# Recognition of a Nocardioides peptidase by a minibinder

The starting design was an 88-residue minibinder that met its target, a Nocardioides peptidase of the M10A and M12B (matrixin and adamalysin) group, in two ways. An extended loop near the binder's N-terminus ran along a target strand, held by backbone hydrogen bonds. Its first and third helices rested against the target's N-terminal segment and a neighbouring strand and turn.

Target sequence: MLQPDGVGPVTWDRCREIPYVVNPEGAPAGHLETVAAAAEDLADASGLRFRYDGTTDDRRLEDRAGPFGSTAPVLVAWATPEEVPALAGDVAGVGGAEARPVTPDRLAFVTGMVALDRDAFAAMAARPDGAALQRAVVEHELAHVLGLGHVDDPAQLMYAETTGQRRLAPGDRDGLAVLGSGPCQ

Starting binder sequence: QKYQLEEGPGLYNPKKFDQELFQEYYKKMKTAVENSKNMTLEELRKELEKILDEYNKKVEKRVPDKYYRNVMKSFMKPFMELWLKEAQ

The two are predicted to dock like this:
Amino acid sequence: MLQPDGVGPVTWDRCREIPYVVNPEGAPAGHLETVAAAAEDLADASGLRFRYDGTTDDRRLEDRAGPFGSTAPVLVAWATPEEVPALAGDVAGVGGAEARPVTPDRLAFVTGMVALDRDAFAAMAARPDGAALQRAVVEHELAHVLGLGHVDDPAQLMYAETTGQRRLAPGDRDGLAVLGSGPCQ
Amino acid sequence: QKYQLEEGPGLYNPKKFDQELFQEYYKKMKTAVENSKNMTLEELRKELEKILDEYNKKVEKRVPDKYYRNVMKSFMKPFMELWLKEAQ
């Protein structure tokens, strides 16, 4: 997503931590450690640091930005296609961010969401490589929260489907570095 | 088993986010503010609301993805309010 004048991407505020909460309903074993590990990898690559603000019973995965002082933290939740139609079929996750004007001339990301398919994560848990695959999906969707889009390269974590690539690769890291170089607001 | 991974709101996707439409109407609103020296705040608000209504109608017509329509509409009113605050 580009700034309103077309010059440069929309980014998070480089000088503030990104608060997130996790709804544990329907989450697999080890889910908090999985999210924390993914968030740490992304912080190391981008300089944009997440702050874990505990668990929540909130399930509102849309419209999380609000007026001053009422913007909800990033929500990570395990959901179903009935709750989140984008999870239908073979979709394991969806992640995104919400932007708001921070000056009369600039947007910044202020919150976001990650929805992870409950059945897909349960199926992953039955595989020998399941924990690595679960982490890769969580990390991919959290990268979307930072504003990183898909790349047409199956050797990058940000390819649009799962592959054998389970970690950030050089193209992913280059994109994250750009997204972390935005201004302080 | 391969899984698909989806992009949520706020991401740049030129097939879904009509960046040209967004930039055109951002510029129209900003130009209206810059040319408002002889307007009252009420007159400026009415002019900006007219431009905003035109933008929202074009988003509904030209942007096929419902989610991206909602995202694209969500920015302009907050910008309008910031410009009106600055103009007083």
């Amino acid at each position: 997503m580009l700034q309103p004048d077309g010059v440069g991407p929309v980014t998070w505020d480089r000088c503030r931590e990104i608060p997130y909460v996790v709804n544990p309903e329907g989450a697999p074993a080890g889910h908090l450690e999985t999210v924390a590990a993914a968030a740490e990898d992304l912080a190391d690559a981008s300089g944009l640091r997440f702050r874990y603000d505990g668990t929540t019973d909130d399930r509102r995965l849309e419209d999380r930005a609000g007026p001053f002082g009422s913007t909800a933290p990033v929500l990570v939740a395990w959901a179903t296609p009935e709750e989140v139609p984008a999870l239908a079929g073979d979709v394991a996750g969806v992640g995104g961010a919400e932007a708001r004007p921070v000056t009369p001339d600039r947007l910044a990301f202020v919150t976001g969401m990650v929805a992870l398919d409950r059945d897909a994560f349960a199926a992953m848990a039955a595989r020998p490589d399941g924990a690595a695959l679960q982490r890769a999906v969580v990390e991919h969707e959290l990268a979307h929260v930072l504003g990183l889009g898909h790349v047409d390269d199956p050797a990058q974590l940000m390819y649009a489907e799962t592959t054998g690539q389970r970690r950030l690769a050089p193209g992913d890291r280059d994109g994250l570095a750009v997204l972390g170089s935005g201004p302080c607001q | 088993q391969k899984y698909q991974l989806e992009e949520g709101p706020g991401l740049y996707n030129p097939k879904k986010f009509d960046q040209e439409l967004f930039q055109e109407y951002y510029k129209k609103m900003k130009t209206a503010v810059e040319n408002s020296k002889n307007m009252t705040l009420e007159e400026l608000r009415k002019e900006l609301e007219k431009i905003l209504d035109e933008y929202n109608k074009k988003v509904e017509k030209r942007v096929p993805d419902k989610y991206y329509r909602n995202v694209m509409k969500s920015f302009m009113k907050p910008f309008m309010e910031l410009w009106l605050k600055e103009a007083q």

Every structure and outcome here reflects a computed prediction of the interface, not a laboratory measurement. Each step made one or more swaps in the working design, meaning the best variant up to that point, and was judged against it.

## The extended loop and the first helix

The first step put leucine in place of Gln4, in the binder's extended loop, and brought essentially no change in predicted affinity. Leucine kept the backbone hydrogen bonds with target Asp90 and Ala92 and still lay against Asp90 and Val91. It could not make glutamine's hydrogen bond to target Glu161, which apparently mattered little. Gln4 stayed.

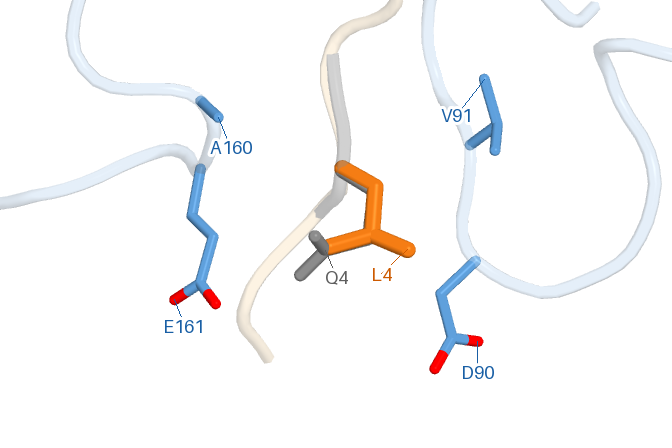
Leucine (orange) in place of binder Gln4 (gray), with target Asp90, Val91 and Glu161 in blue. Dashes in these pictures mark polar contacts in a single prediction; the discussion ignores those that don't recur across predictions.

Tryptophan in place of Gln19, in the first helix, was assessed next, and the binder was predicted to perform like the working design. Glutamine had touched target Leu2, whereas the indole spread across Leu2, Gln3 and Pro4. Elsewhere, binder Pro9 reached target Met113, and binder Gln23 hydrogen-bonded to the backbone of target Pro4. The added contacts brought no evident benefit, and the swap was set aside.

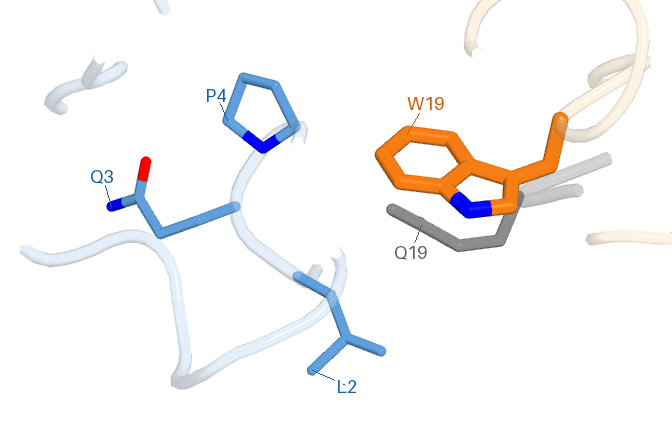
Tryptophan in place of binder Gln19, with target Leu2, Gln3 and Pro4.

With arginine in place of Glu7, in the extended loop, computed affinity was about unaltered. Arginine remained against target His144 but gave up glutamate's contact with His150 and the hydrogen bond to its backbone. Binder Glu6 also parted from target Val94. Tolerance of a charge reversal suggested that position 7 did not depend on being acidic. Glu7 was retained.

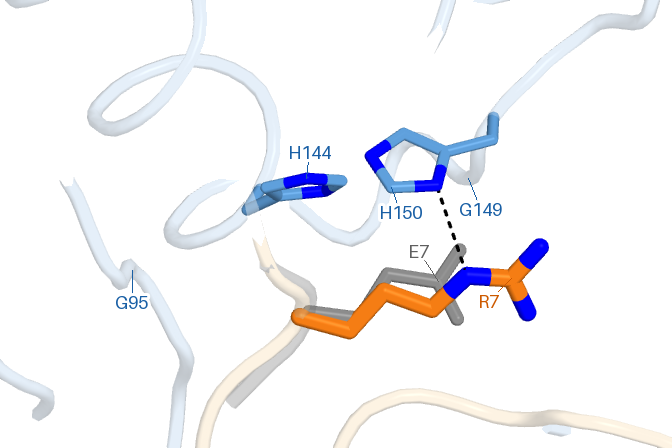
Arginine in place of binder Glu7, with target His144 and His150.

## The third helix and the surface around target Pro101

The variant with leucine in place of Phe75, in the third helix, was predicted to bind better. Phenylalanine had leaned on target Met1 and Ala99, while leucine settled against target Leu107 instead. The smaller, branched side chain may have fitted this nonpolar surface more comfortably than a flat ring. Leu75 entered the working design.

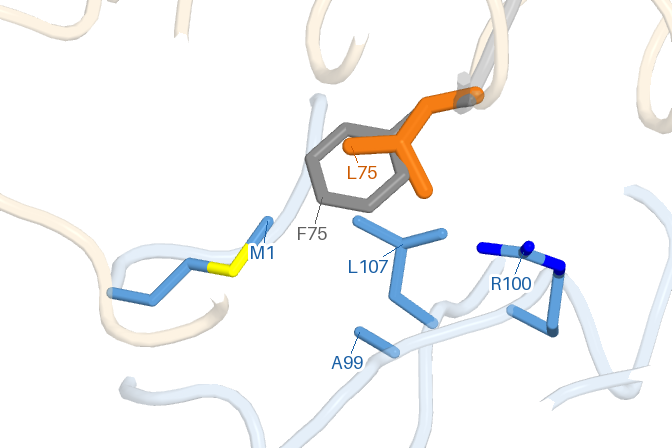
Leucine in place of binder Phe75, with target Met1, Ala99 and Leu107.

Further along that helix, the binder carrying glutamate in place of Leu82 showed a loss of predicted affinity. Leucine had covered target Pro101. Glutamate lay against Pro104 instead, and binder Tyr26 lost its hydrogen bond to that proline's backbone. A likely cost was the placement of a carboxylate, which prefers water or a positive partner, beside nonpolar proline rings. Leu82 was kept.

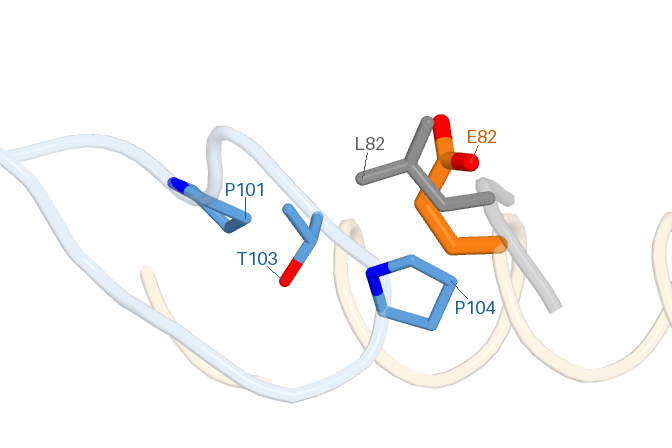
Glutamate in place of binder Leu82, with target Pro101, Thr103 and Pro104.

When phenylalanine in place of Leu82 was assessed, the modelled binder performed much like the working design. The ring exchanged contact with target Pro101 for Val102, Thr103 and Pro104. Read alongside the glutamate result, this suggested that nonpolar character mattered more here than exact shape. Leucine again stayed.

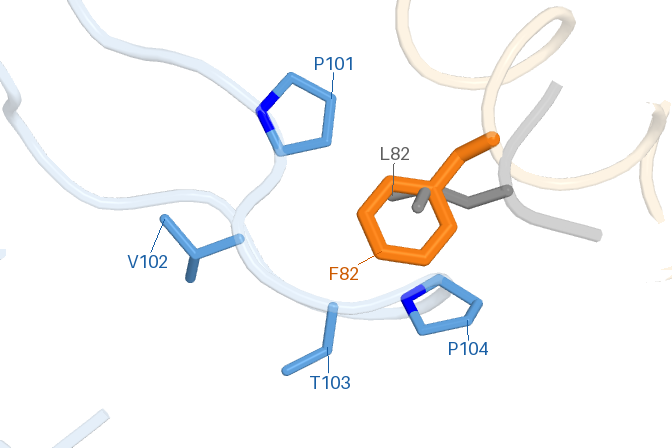
Phenylalanine in place of binder Leu82, with target Pro101 through Pro104.

## The tyrosines of the loop and first helix

For phenylalanine in place of Tyr3, in the extended loop, predicted affinity was effectively unchanged. Either ring nestled among target Ala92, Ala120, Met124 and Thr162, and the binder's backbone kept its hydrogen bonds with Thr162. The hydroxyl therefore seemed dispensable, but removing it offered nothing and Tyr3 remained.

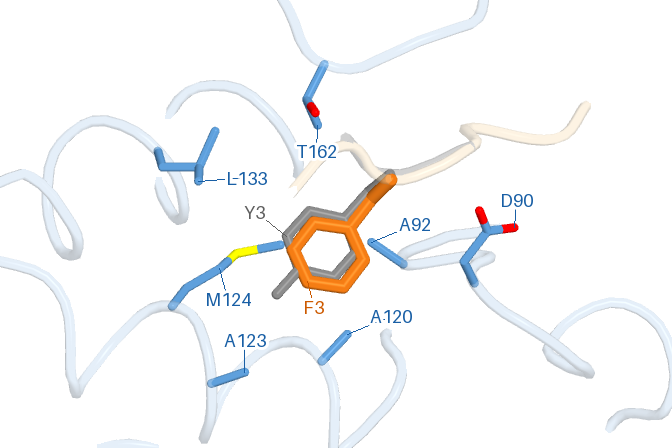
Phenylalanine in place of binder Tyr3, with target Ala92, Ala120, Met124 and Thr162.

The variant with tryptophan in place of Tyr26, in the first helix, was expected to bind the target better. Tyrosine had touched target Pro4 and hydrogen-bonded to Asp105 and the backbone of Pro104. Tryptophan lacked those bonds in this model but lay across Pro4, Asp5 and Asp105. Its broad face, spanning the target's N-terminal segment and the turn, plausibly repaid the loss. Trp26 was carried forward.

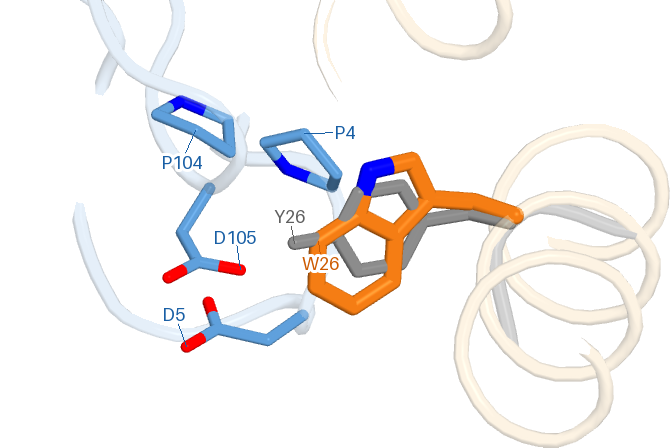
Tryptophan in place of binder Tyr26, with target Pro4, Asp5, Pro104 and Asp105.

## The target loop at Glu62 and Asp63

Compared with the working design, the binder carrying lysine in place of Asn70 showed a gain in predicted affinity. Asparagine, in the third helix, had made no lasting contact with the target. The longer, positively charged lysine formed salt bridges with target Glu62 and Asp63, so charge pairing at a previously unused acidic patch was the likely reason. Lys70 joined the working design.

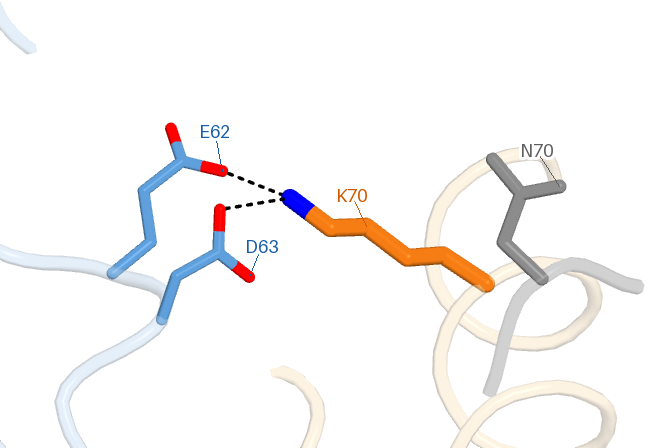
Lysine in place of binder Asn70, with target Glu62 and Asp63.

## Along the extended loop and across the helical face

Glycine in place of Leu11, in the binder's loop, was predicted to perform on a par with the working design. Leucine had rested on target His144, while glycine only grazed Gly96 and Ala97. The leucine side chain thus appeared to contribute little on balance. The swap was not adopted at this step.

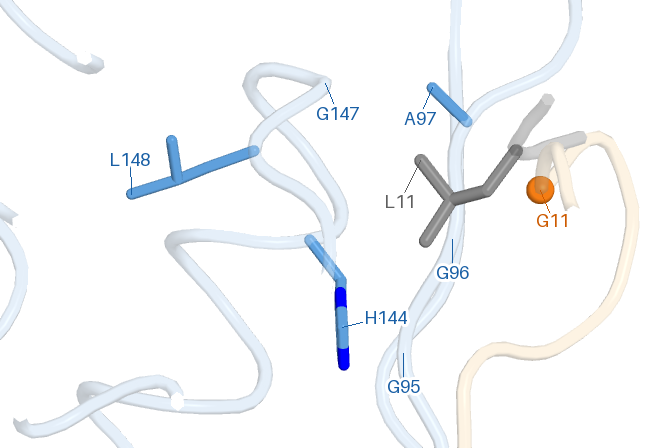
Glycine in place of binder Leu11, with target Gly96, Ala97 and His144.

With lysine in place of Leu5 in the loop and valine in place of Trp26 in the first helix, computed affinity was compromised. Leucine had sat among target Val137, His140, Glu161 and Thr162. Lysine lost Val137, although it added hydrogen bonds to His140 and the backbones of Leu157, Tyr159 and Glu161. Valine kept target Pro4 but no longer reached Asp105. Burying a charge, shrinking the aromatic surface, or both could have been responsible. Neither swap was kept.

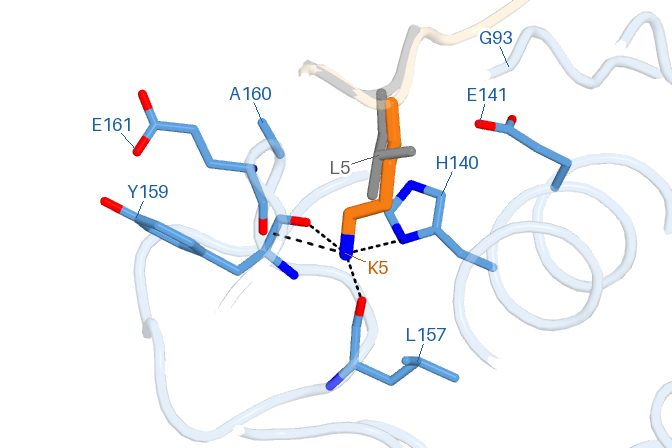
Lysine in place of binder Leu5, with target His140, Leu157, Tyr159 and Glu161.

The variant with tyrosine in place of Phe79, in the third helix, was predicted to bind far worse. Phenylalanine had been surrounded by target Pro4, Pro101, Pro104, Asp105, Arg106 and Leu107, and tyrosine lost touch with Asp105 and Arg106. So large a penalty for an added hydroxyl suggested a snug site with little room for extra length or polarity. Tyrosine was rejected.

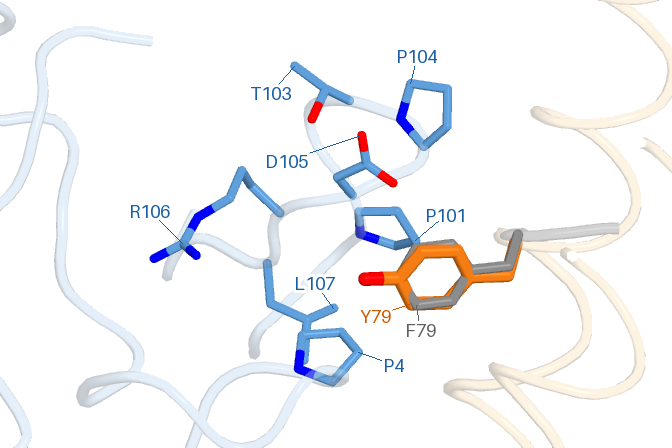
Tyrosine in place of binder Phe79, with target Pro4, Pro101 and Pro104 through Leu107.

The binder carrying both asparagine in place of Gln4 and valine in place of Gly10, in the loop, showed a drop in modelled affinity. Asparagine preserved the backbone hydrogen bonds but lost the bond to target Glu161 and the packing against Asp90. Valine pressed on target Gly96, where glycine had only brushed Met1 and Ala97. Binder Leu11 gained contact with target Ala99, while binder Lys2 lost its salt bridge to Glu161. The loop may have seated less well, but neither swap could be singled out, and both were dropped.

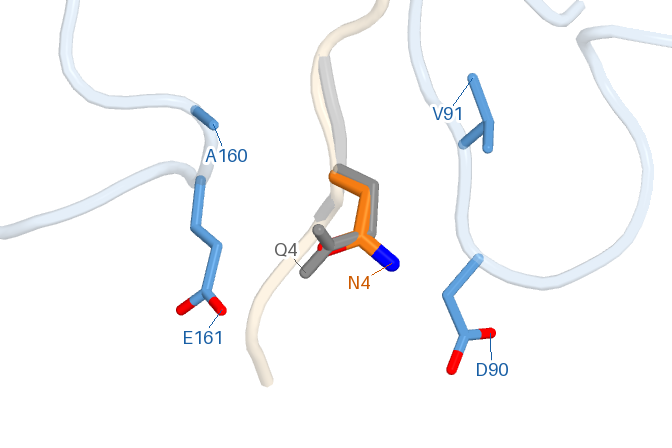
Asparagine in place of binder Gln4, with target Asp90, Val91 and Glu161.

## The target-facing side of the third helix

Tyrosine in place of Lys70 was assessed together with glutamate in place of Leu82, and the binder was predicted to underperform the working design. Tyrosine touched and hydrogen-bonded to target Asp63, but the salt bridges with Glu62 and Asp63 were gone. Glutamate merely skimmed target Pro101 and Pro104, whereas leucine had rested on Pro101. Since glutamate had already been unfavorable alone, the effect of tyrosine remained uncertain. Lys70 and Leu82 stayed.

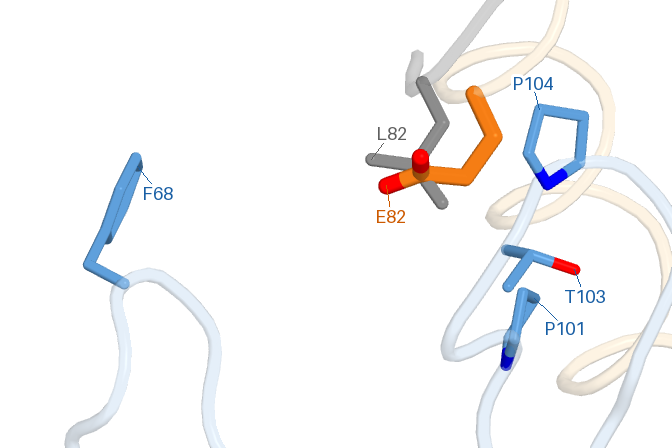
Glutamate in place of binder Leu82, with target Phe68, Pro101 and Pro104.

With isoleucine in place of Phe79, predicted affinity improved. Of the ring's many target neighbours, isoleucine retained only Pro101 and Pro104. Binder Trp26 gained a hydrogen bond to the backbone of Pro104 as binder Trp83 lost its own. The reduced contact did not itself explain the gain, but a compact nonpolar residue may have let the helices settle better, which would also fit the poor showing of tyrosine. Ile79 was carried forward.

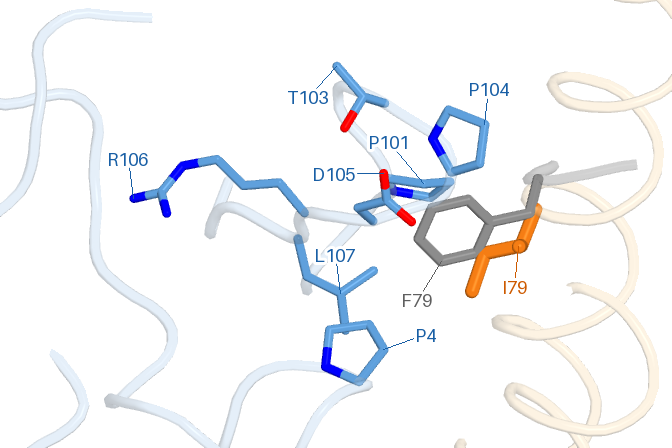
Isoleucine in place of binder Phe79, with target Pro4, Pro101, Pro104 and Leu107.

The variant combining phenylalanine in place of Leu82 with asparagine in place of Trp83 was expected to bind much worse. Phenylalanine kept leucine's contacts with target Pro101, Thr103 and Pro104 and added Val102. Asparagine found no stable partner where tryptophan had covered Pro104. Binder Ile79 also left Pro104, binder Pro78 shifted from target Pro101 to Arg100, and binder Gln23 met target Pro4. Because Phe82 had been tolerated in an earlier design, loss of the indole was the likelier cause, though it was not tested alone. Both swaps were discarded.

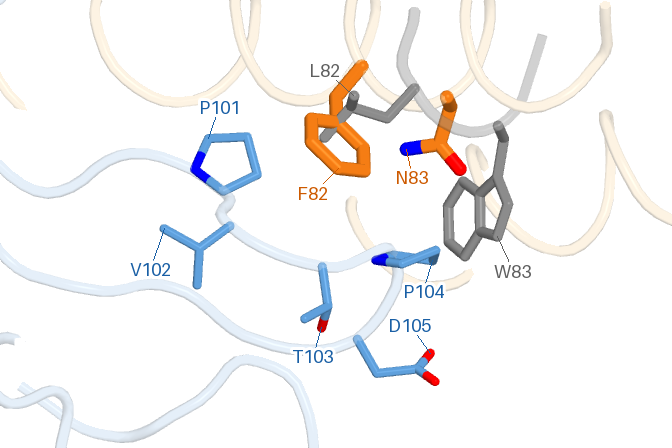
Phenylalanine and asparagine in place of binder Leu82 and Trp83, with target Pro101 through Asp105.

## The target strand from Val94 to Pro101

The binder carrying leucine in place of Gly8, in the extended loop, showed no appreciable change in computed affinity. The backbone hydrogen bond with target Gly95 survived, and the new side chain reached Val94, Gly96 and Met113. Meanwhile, binder Glu7 lost its hold on target His150, and binder Leu11 left target Gly147. Gains and losses may have cancelled, and Gly8 stayed.

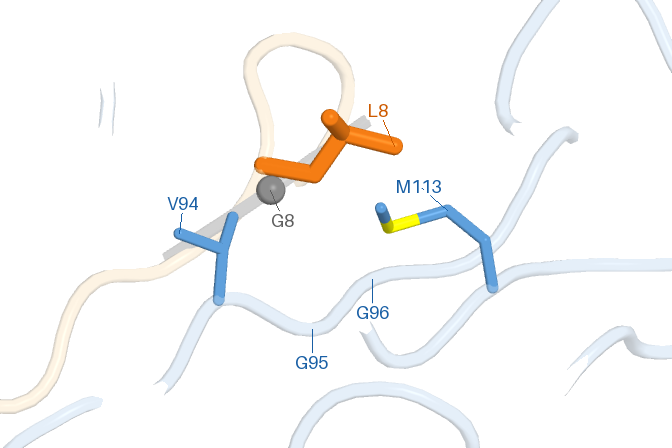
Leucine in place of binder Gly8, with target Val94, Gly95, Gly96 and Met113.

Glycine in place of Leu11 was then assessed with tryptophan in place of Pro78, in the third helix, and the binder was predicted to outperform the working design. Glycine traded leucine's contacts with target His144 and Gly147 for a backbone hydrogen bond with Ala97. Tryptophan kept proline's contact with target Pro101 and extended to Arg100. Binder Glu7 let go of target His150, and binder Lys70 lost its salt bridge with target Glu62. The earlier neutral result for glycine pointed toward the broader surface of tryptophan, but the design had changed since then and the swaps may have cooperated. Both were adopted.

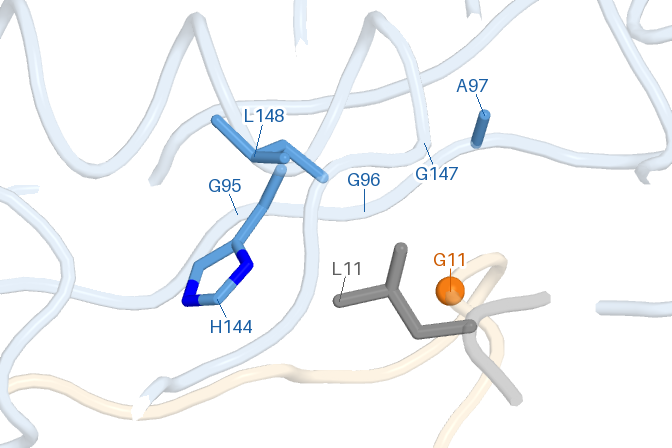
Glycine in place of binder Leu11, with target Ala97, His144 and Gly147.

## The interface as a whole

The best design overall carried Gly11, Trp26, Lys70, Leu75, Trp78 and Ile79. It was predicted to bind far better than the starting design, and its interface was modelled with confidence.

Final binder sequence: QKYQLEEGPGGYNPKKFDQELFQEYWKKMKTAVENSKNMTLEELRKELEKILDEYNKKVEKRVPDKYYRKVMKSLMKWIMELWLKEAQ

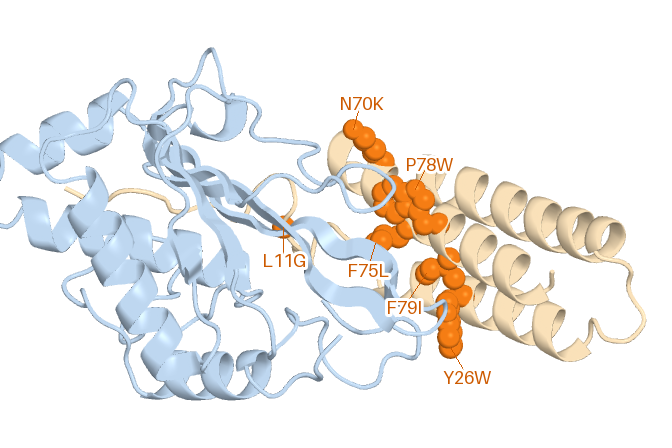
The final complex, with the target pale blue, the binder pale orange and the side chains that differ from the start as orange spheres.

The predictions favored a binder that laid an extended backbone along target Asp90 to Glu98, with an aromatic ring at binder position 3 and leucine retained at position 5. Individual swaps at loop positions 3, 4, 7, 8 and 11 made little difference, consistent with recognition there resting largely on the backbone.

Side-chain preferences were clearer on the binder's helices. The models favored tryptophan at 26, across target Pro4 and Asp105, and a positive side chain at 70, near target Asp63. Around target Pro101, Pro104 and Leu107, they preferred aliphatic residues to phenylalanine at 75 and 79, and a nonpolar residue at 82. Tryptophans at 78 and 83 were also supported, though only by paired swaps.

The predictions argued against tyrosine at 79 and glutamate at 82 and, less directly, against a small polar residue at 83. Lysine at 5 with valine at 26, and asparagine at 4 with valine at 10, were disfavored as pairs. Extra contacts alone were a poor guide to predicted affinity, which appeared to depend more on matching the size, polarity and charge of each side chain to its site.